Our target is an S23 ribosomal protein from Bacteroidota, or possibly one domain of it, and our binder is an antibody Fv.

Here is the target: MRDFKKYDIWQLRHSFTLEIYKITSLFPKEELYGLTSQIRRACSSIPTNISEGCGRNSDKEFNQFLNIALGSANETEYLLILAKDLQYLNNEIAEKQIEKINSIKSKIYKLKQVLV

And here is the starting antibody: VH: QVQLQQSGPRLVRPSQTLSLTCAISGDSVSSSQVAWSWIRQSPSRGLEWLGRTNYALVWFNDYAVSVKSRITVNPDTSRNQFTLQLNSVTPEDTALYYCARSGGDGGSGSPHAFAYWGQGTLVTVSS VL: QSALTQPASVSGSPGQSITISCTGTSSDIGFYSFVNWYQQHPDKAPKVLLYEVSKRPSGVSSRFSGSKSGNTASLTISGLQAEDQADYHCSSLTSSLLLVFGGGTKLTVL

This is the structural model for those sequences.
Amino acid sequence: MRDFKKYDIWQLRHSFTLEIYKITSLFPKEELYGLTSQIRRACSSIPTNISEGCGRNSDKEFNQFLNIALGSANETEYLLILAKDLQYLNNEIAEKQIEKINSIKSKIYKLKQVLV
Amino acid sequence: QVQLQQSGPRLVRPSQTLSLTCAISGDSVSSSQVAWSWIRQSPSRGLEWLGRTNYALVWFNDYAVSVKSRITVNPDTSRNQFTLQLNSVTPEDTALYYCARSGGDGGSGSPHAFAYWGQGTLVTVSS
Amino acid sequence: QSALTQPASVSGSPGQSITISCTGTSSDIGFYSFVNWYQQHPDKAPKVLLYEVSKRPSGVSSRFSGSKSGNTASLTISGLQAEDQADYHCSSLTSSLLLVFGGGTKLTVL
């Protein structure tokens, strides 16, 4: 049984999630059930899937949830690029957040490499 | 319609805390995609944005650099209002204080434009 | 001192066009498109005149237009009228997601 709170990626996800909530809290209200909702859901799915994977008994099941977390990280990255292209975020803010999500993806990938 | 009603003392002595309240009707202080700000105006500095509070999962606060060490903006969901506290005031804090809402309304402004203003409260800081 | 620089006053005659400038830096006016203009008559709260550089809220005359180039935003009032006599303020979102105002411009209609 794995303690999900011990992983660097899980600990980093909280501050990243709060930053995403802050950034999207000032998007146009018309996006509340569109882009705002989509970014927040994708971002929060990363730690959710890591936590669920840690509750599984086998490394194979854990690795499957890490695949889902990686997919959520890729979705988050795309939606940040879209928000930038829609001019809801400037390039500098978007690039900073994308850099953080790529760091998260790298940590997920490294963890997957040590599992069977 | 959204309306903002201000209240609070109009005279504050130096070194004391300035406290103002902005009561909201026609909206909720915890509404998504809006922000609640305090802005002041004086002849020497013009309009000056002081800070804001907004809700998204948790409460966020952002404050102007010039007052960051002395300011608190607090939401109160039970009374549907938000307050300004400005500590350690000096006569340079004498101004007309406004509360204002930004965002939430695609027809009257962007997320960062103030379409709704309180009536203003002239606060004098003097001995 | 205000973070954004506006002329202290401008004047014009009825029917003329005037332009009010608002100059900042690459970390405010030059960073985002969230530049707003407010009109303020005596003893009243400011009213949104333009947002996002050039967009007009419902009920604002098409005589008011806005533009931005680099670190300078401009408000242009065409067909100047007596009721345009007021103070005009610009604001911008900064790169730190804070808000700053210009010092204000008093417009006198002669």
């Amino acid at each position: 049984m794995r303690d999900f709170k011990k992983y660097d990626i899980w600990q980093l996800r909280h501050s990243f999630t709060l930053e995403i909530y802050k950034i999207t809290s000032l998007f146009p209200k018309e996006e509340l059930y569109g882009l705002t909702s989509q970014i927040r859901r994708a971002c929060s799915s990363i730690p959710t899937n890591i936590s669920e994977g840690c509750g599984r008994n086998s490394d194979k099941e854990f690795n499957q949830f890490l695949n889902i977390a990686l997919g959520s990280a890729n979705e988050t990255e795309y939606l940040l690029i879209l928000a930038k292209d829609l001019q809801y975020l400037n390039n500098e803010i978007a690039e900073k957040q994308i850099e953080k999500i790529n760091s998260i993806k790298s940590k997920i990938y490294k963890l997957k490499q040590v599992l069977v | 319609q959204v309306q903002l009603q201000q209240s609070g003392p109009r005279l504050v002595r130096p070194s004391q805390t300035l406290s103002l309240t902005c009561a909201i009707s026609g909206d909720s202080v915890s509404s998504s995609q809006v922000a609640w700000s305090w802005i002041r105006q004086s002849p020497s500095r013009g309009l000056e944005w002081l800070g804001r509070t907004n809700y998204a999962l948790v409460w966020f606060n952002d404050y102007a650099v010039s007052v960051k060490s002395r300011i608190t903006v607090n939401p109160d969901t039970s009374r549907n209002q938000f307050t300004l506290q400005l500590n350690s005031v000096t006569p340079e804090d004498t101004a007309l204080y406004y509360c204002a809402r930004s965002g939430g309304d695609g027809g009257s402004g962007s997320p960062h434009a103030f379409a709704y203003w309180g009536q203003g409260t002239l606060v004098t800081v003097s001995s | 001192q205000s973070a954004l620089t506006q002329p202290a006053s401008v004047s014009g005659s009825p029917g003329q066009s005037i332009t009010i400038s608002c100059t900042g830096t690459s970390s405010d006016i030059g960073f985002y498109s969230f530049v707003n203009w407010y009109q303020q008559h005596p003893d009243k709260a400011p009213k949104v005149l333009l947002y996002e550089v050039s967009k007009r809220p419902s009920g604002v005359s098409s005589r008011f237009s806005g533009s931005k180039s680099g670190n300078t935003a401009s408000l242009t009032i065409s067909g100047l009228q007596a009721e345009d006599q007021a103070d005009y303020h610009c604001s911008s979102l900064t790169s730190s997601l804070l808000l700053v105002f210009g010092g204000g411009t008093k417009l006198t209609v002669l």

The site has two neighbouring parts. One runs from Leu18 to Arg40, mostly helical, with a short loop at Phe27 and Pro28. The other runs from Gln87 to Ile93, where a loop enters a helix. Antibody residues carry HC or LC, for heavy or light chain, and unlabelled residues belong to the target. Numbering is sequential along each chain, not an antibody scheme. All the structures and outcomes we discuss are computed predictions, not experimental measurements.

## Variant 1: HC 35 and LC 34

Carrying HC Ala35 to Thr and LC Phe34 to Tyr, the antibody is probably a stronger binder than the starting design. HC Thr35 grazes Leu26, where alanine has no steady contact. LC Tyr34 keeps a light touch on Gln87 and extends it to Pro28 and Tyr88. Both side chains grow a little and may fill space better, but we can't divide the credit. This becomes our parent sequence, the best so far and the base for further mutations.

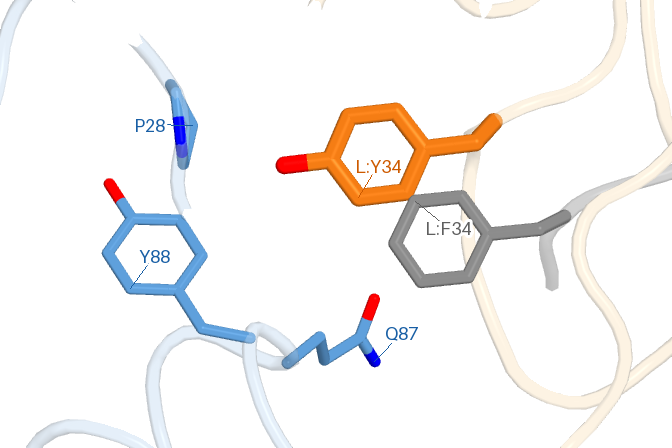
LC Phe34 to Tyr, with the old side chain gray, the new one orange, and target Pro28, Gln87 and Tyr88 blue. Each close-up shows one of several predicted models, with close polar atoms joined by dashes; the text counts only contacts that most of the models share.

## Variant 2: HC 105

The predicted affinity of the HC Asp105 to Gly variant, set against the parent sequence, comes out ahead. In CDR-H3, the aspartate rests against Lys29, while glycine only brushes Lys29 and Glu30. But look next door: HC Gly106 gains a backbone hydrogen bond to Glu30, although HC Pro111 loses its packing with Phe27. Glycine's flexibility may let the loop settle into that bond. We keep the mutation.

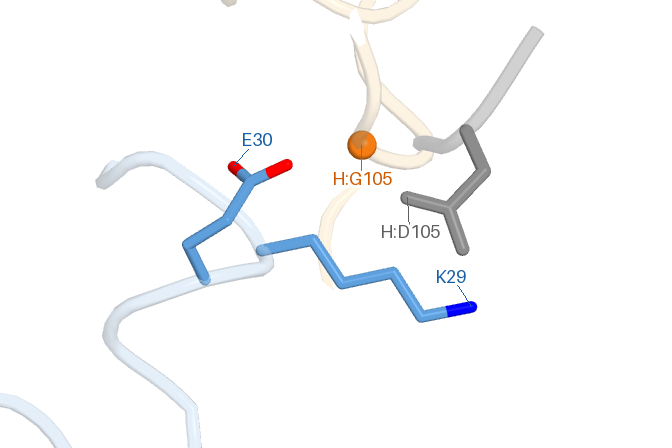
HC Asp105 to Gly near target Lys29 and Glu30, with the old binder laid onto the new pose.

## Variant 3: HC 56, LC 33 and LC 34

With HC Ala56 to Val, LC Ser33 to Glu and LC Tyr34 to Ile, engagement with the target likely fades sharply. In the parent, HC Ala56 skims Tyr21, Ser25 and Arg40, and both LC residues lightly touch Gln87. The variant has no reliable modelled pose, so contacts can't tell us which mutation does the damage. The parent stays.

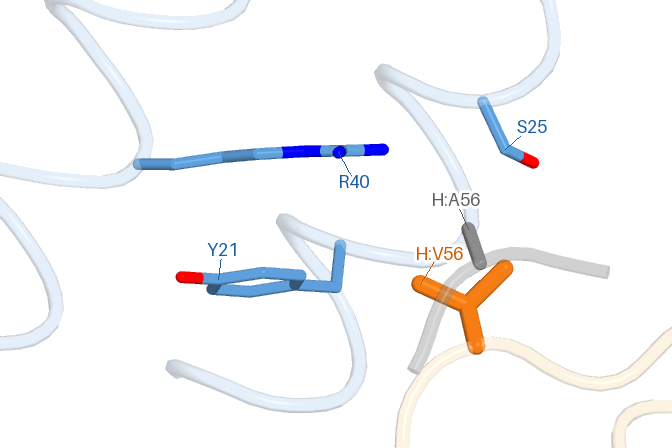
HC Ala56 to Val beside target Tyr21, Ser25 and Arg40.

## Variant 4: HC 60, HC 106 and LC 34

Carrying HC Phe60 to Lys, HC Gly106 to Arg and LC Tyr34 to Val, the antibody is probably a far weaker binder than the parent sequence. We remove the HC ring that lies against Tyr21 and Lys22, replace the glycine bonded to Glu30, and shorten the LC side chain near Pro28. Any of these could hurt, and with no trustworthy pose we can't separate them. None carries forward.

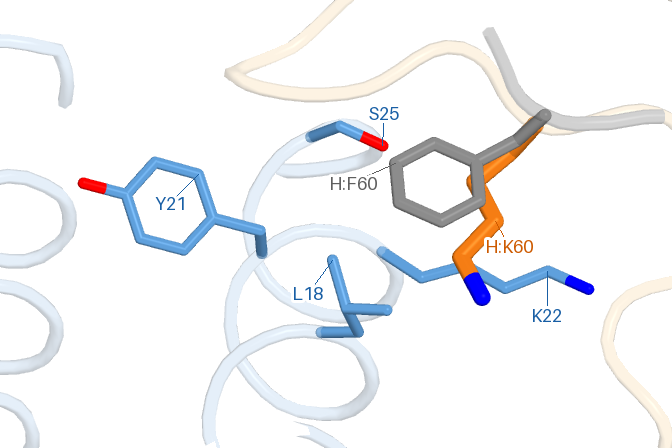
HC Phe60 to Lys near target Leu18, Tyr21, Lys22 and Ser25, with the variant laid onto the parent's pose.

## Variant 5: HC 52

The computed affinity of the HC Arg52 to His variant comes out behind the parent's. The arginine, in CDR-H2, leans on Leu26, whereas histidine makes no lasting contact. Remember that arginine has a long hydrocarbon stem as well as a charge, so it can suit a leucine neighbour. Histidine may simply lack the reach. We keep arginine.

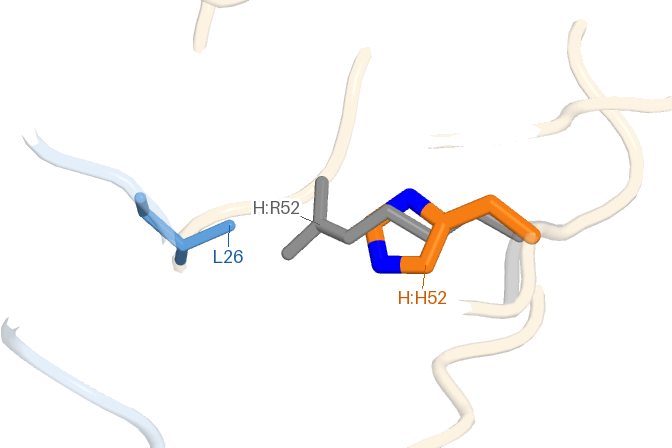
HC Arg52 to His next to target Leu26.

## Variant 6: HC 33

The HC Gln33 to Asp variant's engagement with the target likely falls steeply. This CDR-H1 glutamine hydrogen-bonds to the backbone of Thr24 and Phe27 while nestling among Ser25, Lys29 and Leu32. Aspartate is shorter, negatively charged, and unable to donate a hydrogen bond from its side chain. That plausibly explains the loss, though the variant can't be placed with confidence. Glutamine stays.

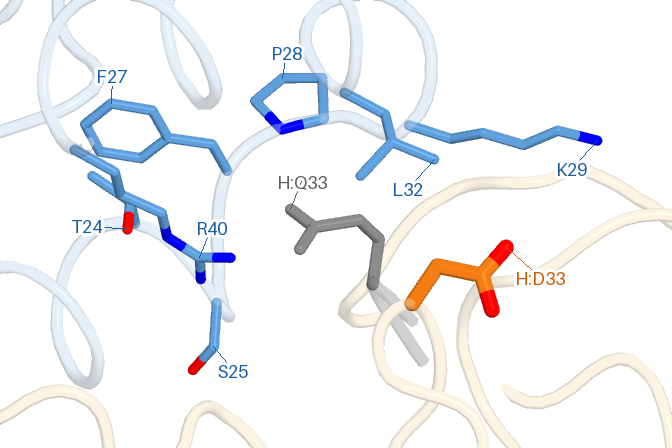
HC Gln33 to Asp among target residues including Thr24, Phe27, Lys29 and Leu32.

## Variant 7: HC 33, 104 and 105

Carrying HC Gln33 to Tyr, HC Gly104 to Phe and HC Gly105 to Arg, the antibody probably binds far more weakly than the parent sequence. We give up the amide that bonds to the target backbone, and put bulky residues where glycines just brush Lys29. Crowding or charge repulsion could contribute, but there is no dependable pose to check. We set this variant aside.

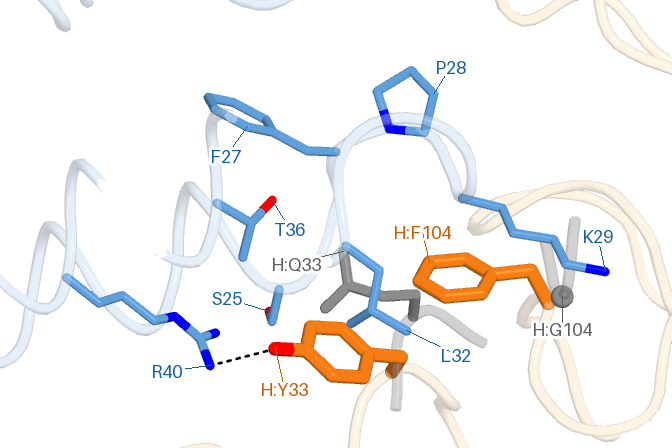
HC Gln33 to Tyr and HC Gly104 to Phe near target Ser25, Phe27, Lys29 and Leu32.

## Variant 8: LC 31, 32 and 33

With LC Phe31 to Leu, LC Tyr32 to Phe and LC Ser33 to Arg, predicted affinity comes out ahead of the parent's. All three sit in CDR-L1. LC Leu31 preserves the packing against Asn90. LC Phe32 gives up tyrosine's hydrogen bond to the Asn90 backbone, but now lies against Gln87 as well as Leu89 and Asn90. And where serine hardly reaches Gln87, LC Arg33 packs against it and makes a backbone hydrogen bond. A closer fit around Gln87 may explain the gain, though no single mutation is isolated. Together they give us a new parent sequence.

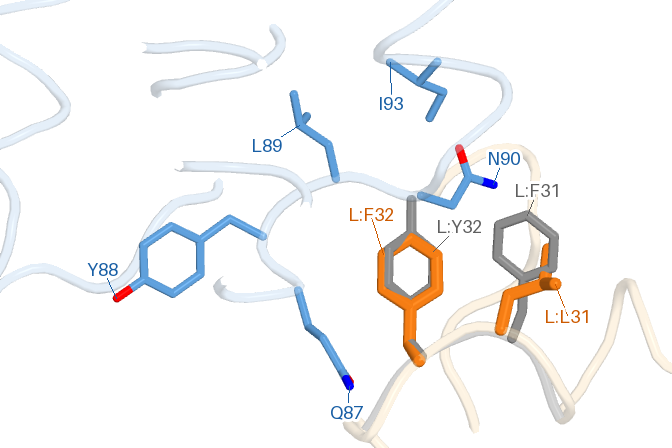
LC Tyr32 to Phe and LC Phe31 to Leu beside target Gln87 through Asn90 and Ile93.

## Variant 9: HC 33

The HC Gln33 to Phe variant's engagement with the target likely fades. The ring still meets Lys29 and Leu32 and also reaches Thr36, but the hydrogen bonds to Thr24 and Phe27 disappear, and HC Ser32 loses its packing with Leu32. Hydrophobic contact apparently can't replace a well-placed amide here. The parent is unchanged.

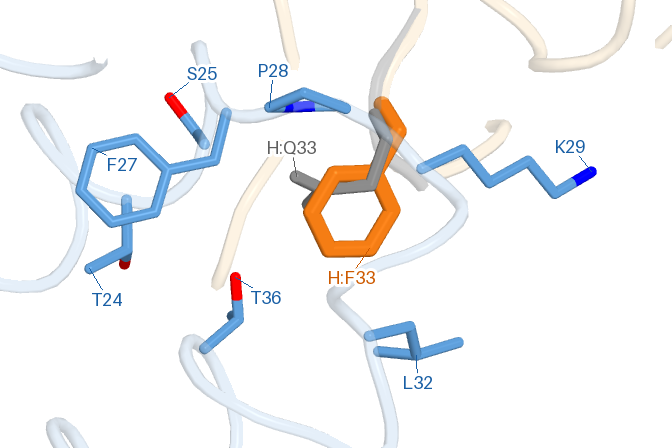
HC Gln33 to Phe among target residues including Thr24, Phe27, Lys29, Leu32 and Thr36.

## Variant 10: HC 52 and LC 32

Carrying HC Arg52 to Tyr and LC Phe32 to Leu, the antibody is probably a much weaker binder than the parent sequence. HC Tyr52 only grazes Lys22 and Leu26, and LC Leu32 holds Leu89 and Asn90 but lets go of Gln87. The backbone hydrogen bonds from HC Gly106 and LC Arg33 vanish, as does the packing of HC Ser32. HC Gly109 gains a backbone bond with Lys29, and HC Pro111 adds Leu26 and Phe27, but that seems too little compensation. We keep neither mutation.

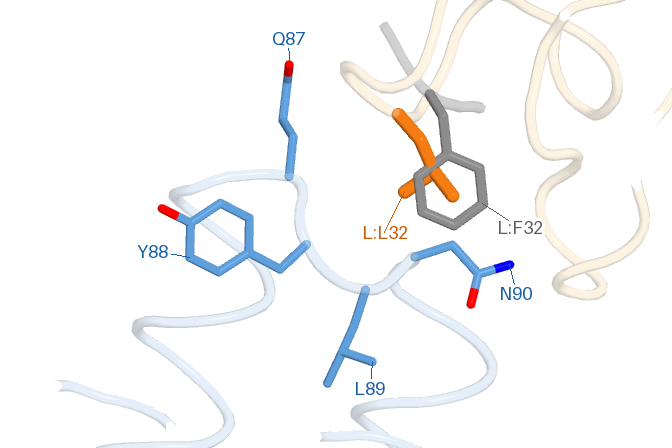
LC Phe32 to Leu facing target Gln87, Tyr88, Leu89 and Asn90.

## Variant 11: HC 105

The modelled affinity of the HC Gly105 to Asp variant, set against the parent sequence, comes out behind. The restored aspartate finds no steady partner, HC Gly106 loses its bond to Glu30, and HC His112 comes off Leu26. This mirrors variant 2 and supports the idea that glycine helps through the shape of the loop. Glycine stays.

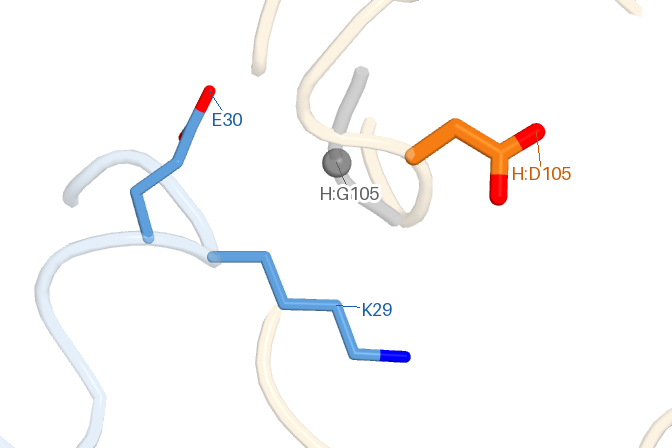
HC Gly105 to Asp near target Lys29 and Glu30.

## Variant 12: HC 105 and LC 34

With HC Gly105 to Asp and LC Tyr34 to Thr, engagement likely weakens greatly. This time the aspartate forms a salt bridge with Lys29, and HC Pro111 adds Leu26 and Phe27. But LC Thr34 loses tyrosine's light contacts, the backbone bonds to Glu30 and Gln87 go, and HC Ser32 leaves Leu32. The larger drop than with aspartate alone suggests that LC Tyr34 matters, perhaps by supporting nearby loops. We stay with the parent.

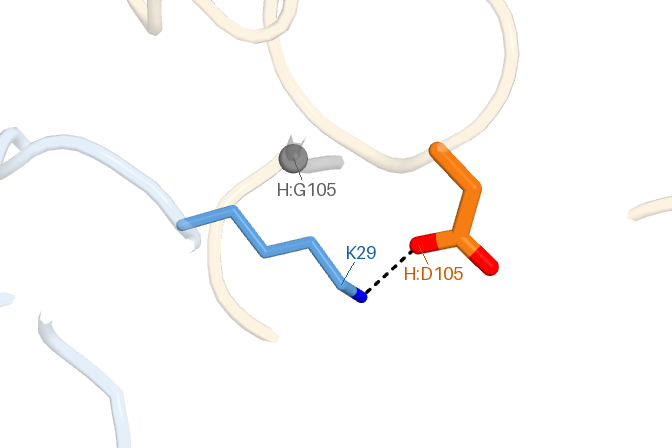
HC Gly105 to Asp beside target Lys29, with the old binder laid onto the new pose.

## Variant 13: HC 111

Carrying HC Pro111 to Val, the antibody is probably a far weaker binder than the parent sequence. Proline sits against Pro28, while valine reaches Leu26 and Phe27 too, so local packing doesn't explain the drop. The clue may be that HC Gly106 again loses Glu30. Proline restricts the backbone, and plausibly holds CDR-H3 in a useful shape. We retain it.

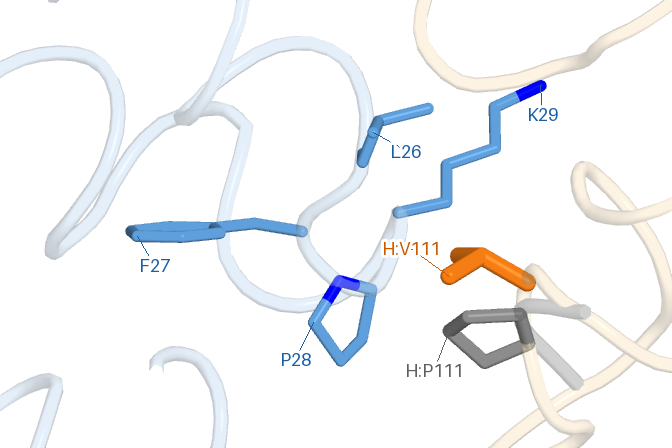
HC Pro111 to Val beside target Leu26, Phe27, Pro28 and Lys29.

## Variant 14: HC 105, HC 112 and LC 97

With HC Gly105 to Asp, HC His112 to Trp and LC Leu97 to Asp, predicted affinity comes out far behind the parent's. In the parent, HC His112 and LC Leu97 both rest on Leu26, and the latter also meets Ile93. A bulkier ring and a negative charge may suit that hydrophobic patch poorly, on top of the predicted cost of HC Asp105. Without a reliable pose, that remains an inference. The parent stands.

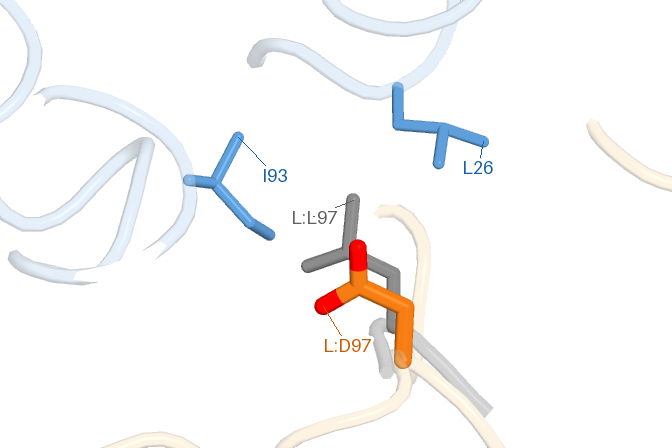
LC Leu97 to Asp near target Leu26 and Ile93, with the variant laid onto the parent's pose.

## What this target wants

The best design overall is variant 8, which also carries the mutations of variants 1 and 2. It is predicted to bind far better than the start, with moderate confidence in its modelled interface.

Here is its sequence: VH: QVQLQQSGPRLVRPSQTLSLTCAISGDSVSSSQVTWSWIRQSPSRGLEWLGRTNYALVWFNDYAVSVKSRITVNPDTSRNQFTLQLNSVTPEDTALYYCARSGGGGGSGSPHAFAYWGQGTLVTVSS VL: QSALTQPASVSGSPGQSITISCTGTSSDIGLFRYVNWYQQHPDKAPKVLLYEVSKRPSGVSSRFSGSKSGNTASLTISGLQAEDQADYHCSSLTSSLLLVFGGGTKLTVL

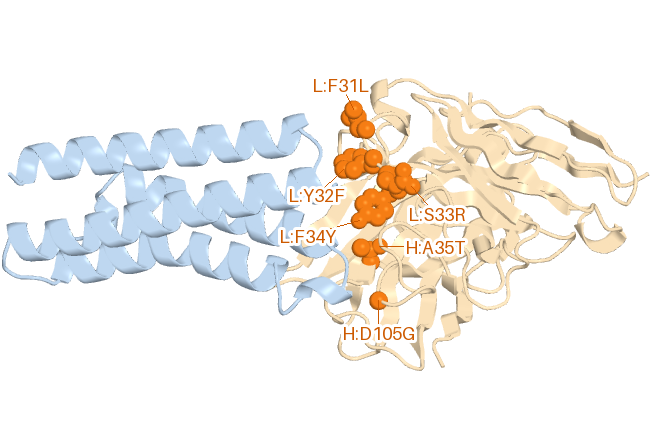
The whole final complex, with the target pale blue, the binder pale orange, and side chains that differ from the start as orange spheres.

So what do the predictions favor? At HC 33, they favor glutamine, whose amide bonds to the backbone of Thr24 and Phe27. Around Leu26, they favor the long HC Arg52, alongside HC His112 and the hydrophobic LC Leu97. In CDR-H3, they favor flexible HC Gly105 and rigid HC Pro111, with HC Gly106 bonded to Glu30. Along Gln87 to Asn90, they favor LC Leu31, LC Phe32, LC Arg33 and LC Tyr34 as a set, combining nonpolar packing with a backbone hydrogen bond.

The modelled interface also rests on HC Leu57 and HC Phe60 against Tyr21, HC Asn54 bonded to Ser25, HC Asp62 paired with Lys22, and the LC Ser95 backbone bonded to Asn90, though no variant tests these individually.

The predictions argue against acidic or aromatic residues at HC 33, histidine at HC 52, aspartate at HC 105 and valine at HC 111. Less certainly, they disfavor smaller side chains at LC 34 and a negative charge at LC 97. Above all, they favor preserving the hydrogen bonds to Thr24, Phe27, Glu30 and Gln87 over adding packing or a salt bridge at their expense.